# Replacements in a nanobody against a haemolysin-type calcium binding-related protein

The target was a haemolysin-type calcium binding-related domain-containing protein from an unclassified Thiobacillus.

Target sequence: MVWEHGFQRDGACEHCLYRGGAGDDQITGSQGDDVFSGGTGADRIAGGLGNDTYIFGRGDSMDTVIENDTTAGNADVAQFLSGISADQIWFRQVGNNLETSIIGTSDKLVIKDWYLGSANHVEQFKTTDGAQTLLDSNVANLVNAMASFAPPAAGQTTLPQNYQDALAGVIAANWQ

Starting nanobody, numbered sequentially rather than by an antibody scheme: EVQLVESGGGLVQAGGSLRLSCVASGIDFSKAALAWYRQPPGNERDWVATIGKSLILYADSVKGRFTVSRDNAKNTLYLQMNSLEPEDTATYYCWDYQNLIWGQGTLVTVSS

This is the structural model for those sequences.
Amino acid sequence: MVWEHGFQRDGACEHCLYRGGAGDDQITGSQGDDVFSGGTGADRIAGGLGNDTYIFGRGDSMDTVIENDTTAGNADVAQFLSGISADQIWFRQVGNNLETSIIGTSDKLVIKDWYLGSANHVEQFKTTDGAQTLLDSNVANLVNAMASFAPPAAGQTTLPQNYQDALAGVIAANWQ
Amino acid sequence: EVQLVESGGGLVQAGGSLRLSCVASGIDFSKAALAWYRQPPGNERDWVATIGKSLILYADSVKGRFTVSRDNAKNTLYLQMNSLEPEDTATYYCWDYQNLIWGQGTLVTVSS
Repeated sequence: MVWEHGFQRDGACEHCLYRGGAGDDQITGSQGDDVFSGGTGADRIAGGLGNDTYIFGRGDSMDTVIENDTTAGNADVAQFLSGISADQIWFRQVGNNLETSIIGTSDKLVIKDWYLGSANHVEQFKTTDGAQTLLDSNVANLVNAMASFAPPAAGQTTLPQNYQDALAGVIAANWQ
Repeated sequence: EVQLVESGGGLVQAGGSLRLSCVASGIDFSKAALAWYRQPPGNERDWVATIGKSLILYADSVKGRFTVSRDNAKNTLYLQMNSLEPEDTATYYCWDYQNLIWGQGTLVTVSS
């Protein structure tokens, strides 16, 4: 766990930046509003209390977010970095988890126990390019539509024609 | 009643331009996700472009040549087609993803 940026008074961090770096890391956040980047490797990130941001980019491999915050007004964000557009993000239910992945790659951001209750949700997924937002209430529309297809194969960085025919509308309708 | 009406098709020389319109009625246009499709003679209907509230997607075959846009005040979807090629010859349809309704189509013919 790397503590790169934060200002802490009275035992609470206002803005903490956590970086895992290379390798498989386990990161536990503070009670404040934190920003997490797992880095490369298979990372496990527990955001803790507060409004947390989980940064995910190409090459990050598989990161698992563990949310369990029943605090009213919680606003956790999964932030996809530049180079990832909304039509390149695949949404899939895997067991009790929500799996988001960058098409054609092995890069996945997994939200643990999403389907066990809303306390386990991040509330927004955001792209950096285009500044688009997907609300947690709209995730089911994408999961349900994409469930009719296998995720695109390794190396397929854009949706095939038949996938575009079926999915472009639901993607465009749900990303705000 | 939901209705989509396309217009602006016609005969054009290769390299030329056309702007198609699709006027929608009976829908909440500002929140609609809409698309252009085309059906070349003797072929199946092909996806061209989709526009939602903030996201715009294009088929690879038209990227850089076609631009989709919307005018919410006029409930109108547009397709600006530039650098037209004979293979762009087709009947062009607009599509409403919410109501699952097609327009009647407008024919574009690109002569060589």

All structures and outcomes described here were predicted by a model, and none was measured experimentally.

## Design 1: L55D

With L55D swapped in, the nanobody ended up a much weaker predicted binder than the starting baseline. Leu55, in CDR2, had rested against the target's Ala86, Ile171 and Ala172, whereas the variant could not be placed reliably. A charged carboxylate was probably too costly to bury in this nonpolar patch.

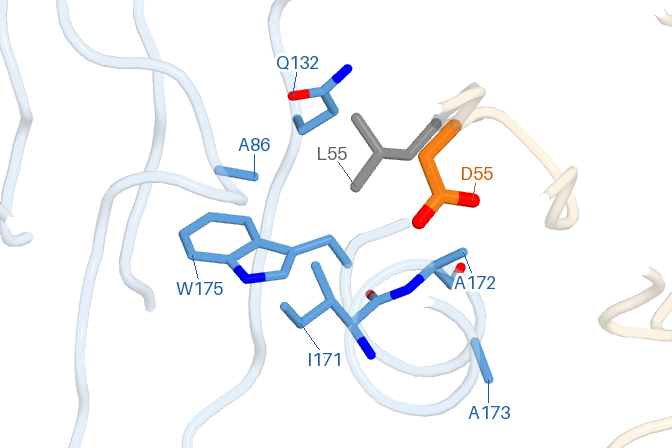
L55D laid onto the earlier pose near target Ala86, Ile171 and Ala172, with the old side chain gray, the new one orange and target residues blue. Here and below, any dashes link polar atoms that lie close in one sampled model; the text counts only contacts that most of the models share.

## Design 2: K53R+L55I

Variant K53R+L55I showed a large gain in predicted affinity and became the baseline. Lys53 had only grazed target Ala172, while Arg53 lay against target Gln176 and hydrogen-bonded to it. Ile55 kept the target's Ile171 and Ala172 and exchanged Ala86 for Trp175. Binder Ala33 also reached target Ala172, and binder Ser54 gained packing and a backbone hydrogen bond with target Gln132. Both arginine's reach and isoleucine's branched shape may have helped, but their effects were not separated.

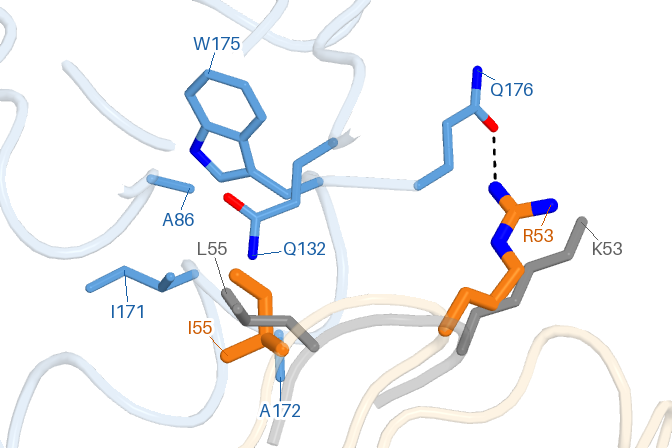
K53R+L55I beside target Gln132, Ile171, Ala172, Trp175 and Gln176.

## Design 3: S54T+L57T

Put simply, S54T+L57T made the binder stick less tightly in the model. Thr54 touched target Gln176 but lost serine's hydrogen bonds to Gln132 and the Gln176 backbone. Thr57 kept target Ala168 but, unlike leucine, fell short of Asp87. A new contact between binder Ile55 and target Gln132 apparently did not compensate.

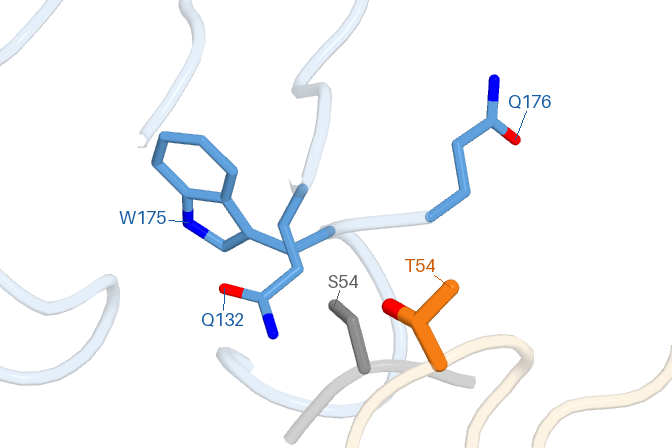
S54T beside target Gln132, Trp175 and Gln176.

## Design 4: L57A+Q98W

L57A+Q98W, applied to the baseline, yielded a far looser predicted binder. Leu57 had leaned on target Asp87 and Ala168, while Gln98, in CDR3, had no lasting partner. The variant found no dependable binding position. Either lost packing at 57 or the bulky indole at 98 could have been responsible.

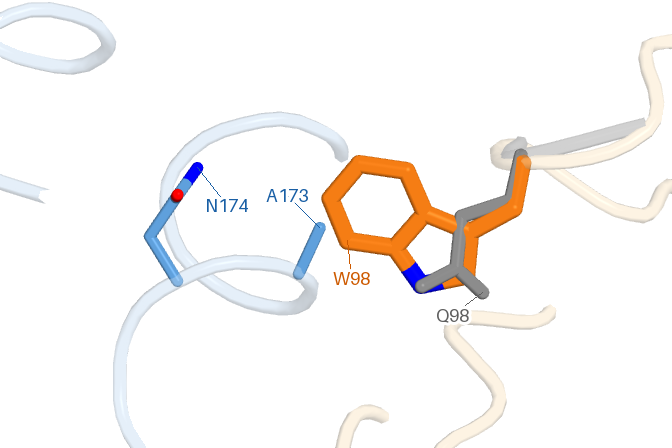
Q98W laid onto the earlier pose near target Ala173 and Asn174.

## Design 5: G52Y

Carrying G52Y, the binder was severely impaired in predicted binding relative to the baseline. Gly52 had just brushed target Ala172, and no trustworthy complex emerged with tyrosine. The CDR2 backbone probably ran too close to the target to admit an aromatic ring.

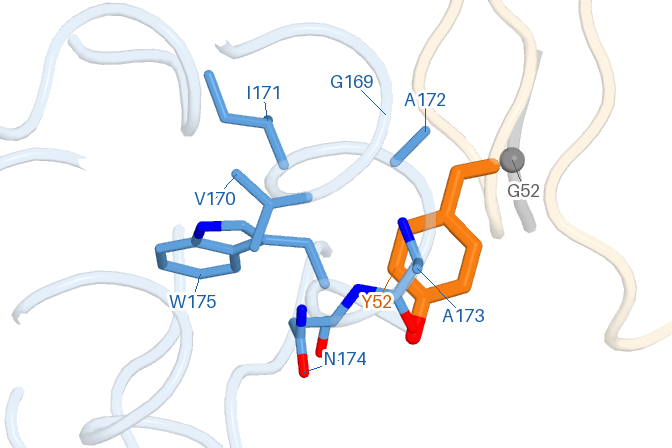
G52Y laid onto the earlier pose near target residues Gly169 through Trp175.

## Design 6: I55L+Y97F

On a quick pass, I55L+Y97F seemed to hurt predicted binding badly. Ile55 had contacted target Ile171, Ala172 and Trp175, and Tyr97, in CDR3, had covered target Gly169. Although both replacements were conservative, the variant's placement was uncertain. Leucine had been accommodated in the starting design, which cast some suspicion on the missing tyrosine hydroxyl, but neither replacement was tested alone.

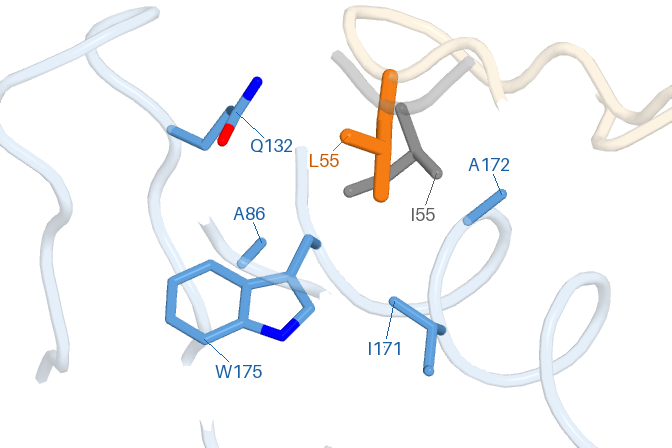
I55L beside target Ala86, Ile171, Ala172 and Trp175.

## Design 7: S54G+L57A

Swapping in S54G+L57A left a much weaker predicted binder. The replacements removed the Ser54 side chain, beside target Gln132 and Gln176, and most of Leu57, which had met target Asp87 and Ala168. The model settled on no clear arrangement, perhaps because CDR2 became both smaller and more flexible. Both designs containing L57A fared poorly, though each carried another replacement.

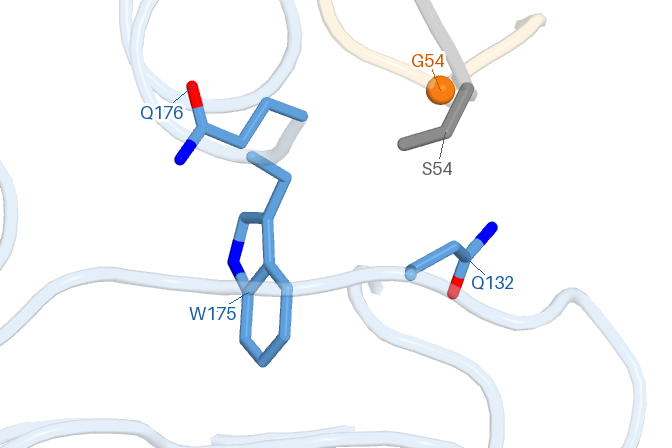
S54G laid onto the earlier pose near target Gln132, Trp175 and Gln176.

## Design 8: I51P

Assessed against the target, variant I51P showed a large loss in computed affinity. Ile51 had made only glancing contact with target Ala172, so lost packing hardly explained why the variant lacked a credible binding position. Proline, with its restricted backbone and missing amide hydrogen, may have distorted the strand leading into the CDR2 turn.

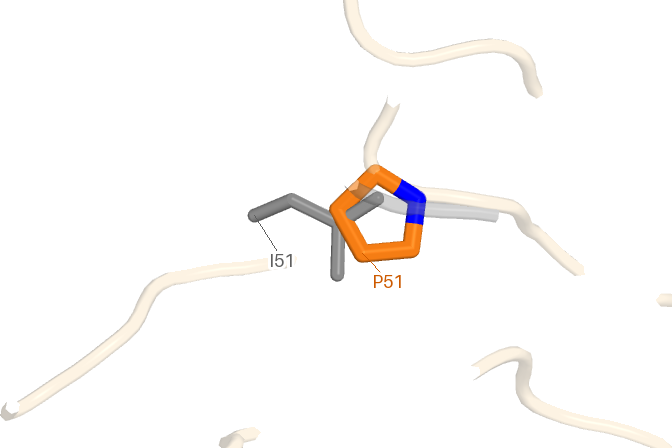
I51P laid onto the earlier pose, with no target residue close enough to be drawn.

## Design 9: Y58W+Y97S

In short, Y58W+Y97S was predicted to make the binder stick far less tightly. Trp58, like the CDR2 tyrosine it replaced, only skimmed target Gln164. Ser97 scarcely reached target Gly169, where Tyr97 had packed, and binder Ser54 lost its packing against target Gln132. Glycine leaves a flat surface that a ring can cover, so serine may have been too small, although Trp58 could also have contributed.

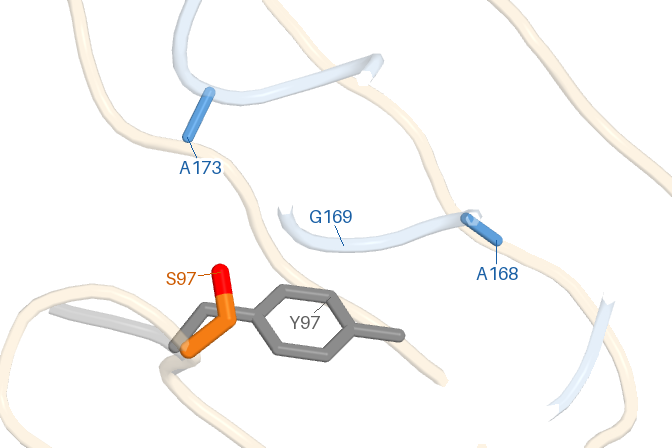
Y97S beside target Ala168, Gly169 and Ala173.

## Design 10: Y97H

Applying Y97H yielded a tighter predicted binder, and the replacement joined K53R+L55I in the baseline. Tyr97 had packed only against target Gly169, while His97 engaged both Gly169 and Val170. The smaller imidazole probably fitted this helical surface better while still offering a flat ring with polar atoms.

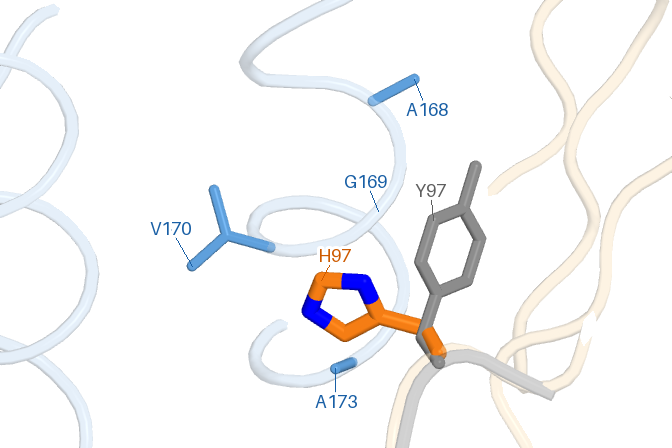
Y97H beside target Ala168, Gly169, Val170 and Ala173.

## Design 11: G52P

With G52P, the binder was greatly impaired in modelled binding compared with the baseline. Gly52 had lain at the edge of contact with target Ala172, and the variant could not be positioned with confidence. Since tyrosine had also fared badly here, the position probably needed glycine's small size, its backbone freedom, or both.

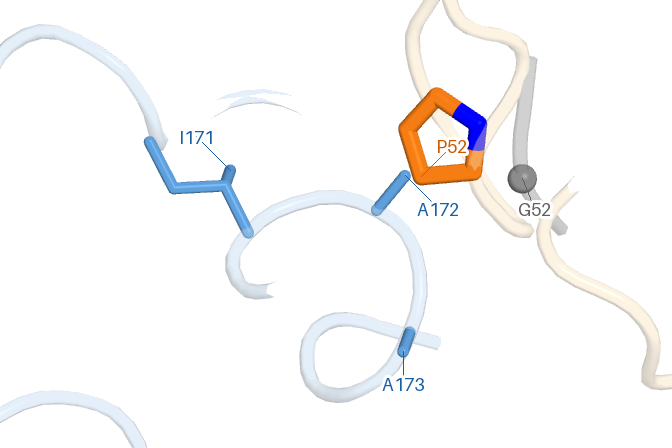
G52P laid onto the earlier pose near target Ile171, Ala172 and Ala173.

## Design 12: A33Q+L57I

At a glance, A33Q+L57I appeared to do great harm to predicted binding. Ala33, in CDR1, had sat against target Ala172 and Ala173, and Leu57 against target Asp87 and Ala168. The variant gave no convincing complex. Glutamine may have crowded a snug meeting of alanines, though the altered branching at 57 could not be ruled out.

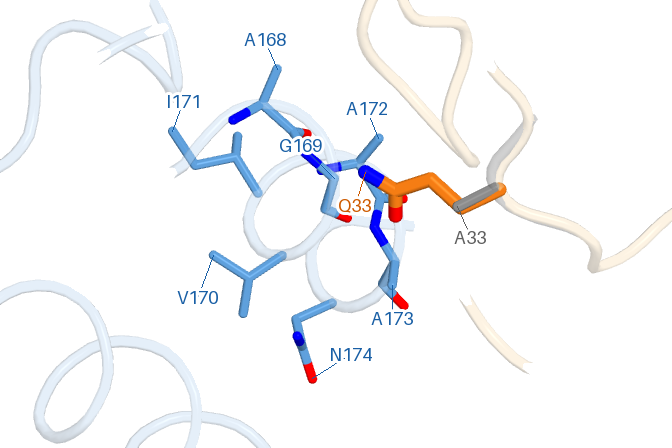
A33Q laid onto the earlier pose near target residues Ala168 through Asn174.

## Design 13: L57F+L100Q

Once L57F+L100Q was swapped in, the nanobody ended up a stronger predicted binder, and both replacements entered the baseline. Phe57 kept leucine's contacts with target Asp87 and Ala168 and added Gln164 and Ile171. In the binder's framework, Trp47 picked up target Asp165 and Asp60 picked up target Gln161, while binder Ile55 traded target Trp175 for Asp87.

Position 100, in CDR3, had no persistent target contact before or after. The broader aromatic surface at 57 was therefore a plausible explanation, but it was not tested alone.

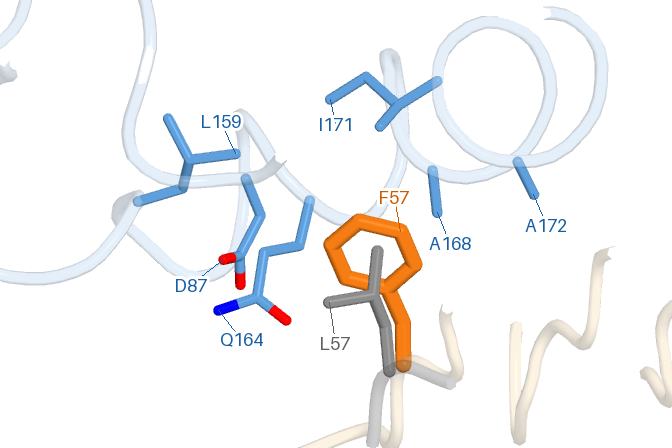
L57F beside target Asp87, Gln164, Ala168 and Ile171.

## Design 14: T50D

Variant T50D registered a large loss in predicted affinity. Thr50, at the start of CDR2, had pressed against target Ala168, and the variant had no well-defined placement. As with L55D, the likely problem was a charge shielded from water against a nonpolar surface.

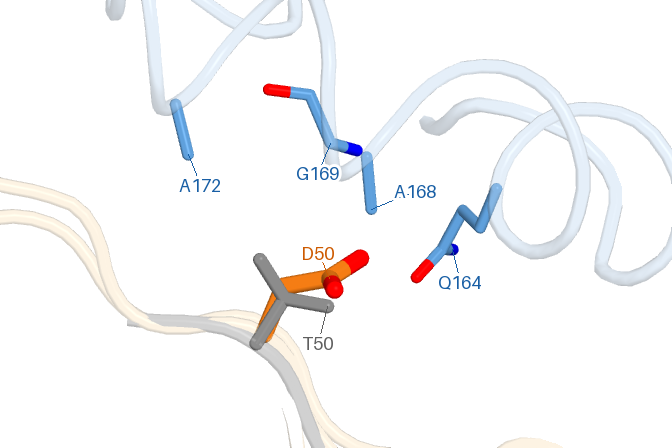
T50D laid onto the earlier pose near target Gln164, Ala168, Gly169 and Ala172.

## Design 15: F57L+H97Y

Simply put, F57L+H97Y made the binder hold the target less tightly in the prediction. Back at their starting residues, position 57 gave up target Gln164 and Ile171, and position 97 gave up target Val170. Binder Asp60 lost its packing and backbone hydrogen bond with target Gln161, and binder Ile55 shifted from target Asp87 to Gln132 and Trp175. Because Gln100 remained, the result supported the joint value of Phe57 and His97.

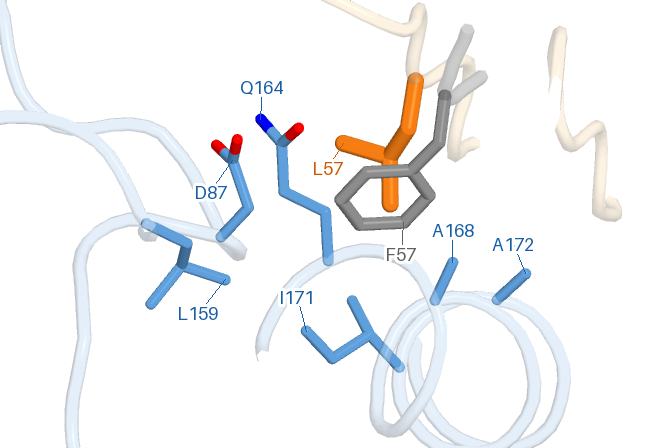
F57L beside target Asp87, Gln164, Ala168 and Ile171.

## Design 16: Y58F+Q98R

Y58F+Q98R, applied to the baseline, produced a far looser binder in the model. Position 58 stayed in marginal contact with target Gln161 and Gln164, and Arg98 lost glutamine's faint touch on target Ala173. Elsewhere, binder Ser54 lost its hydrogen bond to the target's Gln176 backbone, and binder Ile55 left target Asp87 and Ala172 for Trp175. The replaced residues' own contacts did not explain the size of the loss, which may have reflected an indirect shift of CDR2.

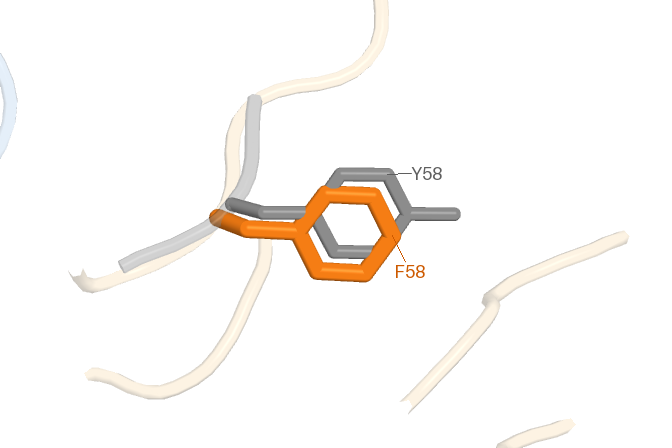
Y58F, with no target residue close enough to be drawn.

## The design carrying K53R+L55I+L57F+Y97H+L100Q

Design 13 was the best overall, with far better predicted binding than the start and a confidently modelled interface.

Final sequence: EVQLVESGGGLVQAGGSLRLSCVASGIDFSKAALAWYRQPPGNERDWVATIGRSIIFYADSVKGRFTVSRDNAKNTLYLQMNSLEPEDTATYYCWDHQNQIWGQGTLVTVSS

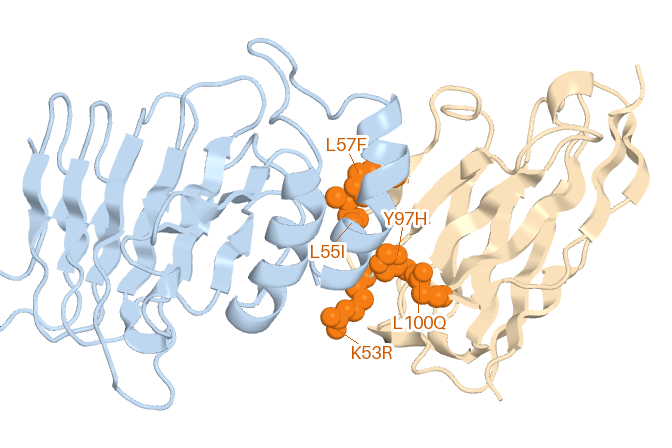
The whole final complex, with the target pale blue, the binder pale orange and the side chains that differ from the start as orange spheres.

## What the predictions favored

The favored binder covered the target's helical surface from Gln161 to Ala173 and the neighboring loops, mainly through CDR2. It had an aromatic Phe57 spanning target Asp87, Gln164, Ala168 and Ile171, a hydrophobic Ile55 against target Asp87 and Ala172, and an uncharged Thr50 on target Ala168. In CDR3, the compact ring of His97 was preferred to tyrosine over target Gly169 and Val170. Small residues, Ala33 and Gly52, faced the area around target Ala172.

Polar residues flanked this patch. Arg53 and Ser54 hydrogen-bonded to target Gln176, and Ser54 and Asp60 made backbone hydrogen bonds with target Gln132 and Gln161, respectively. Framework Trp47 lay across target Gln164, Asp165 and Ala168, though it was never varied.

The predictions argued against aspartate at 50 or 55, proline at 51 or 52, and a bulky ring at 52. Less directly, paired replacements argued against enlarging Ala33, altering Ser54, shrinking 57, placing serine or phenylalanine at 97, and changing Tyr58 or Gln98. Having little contact with the target did not make a position safe to replace.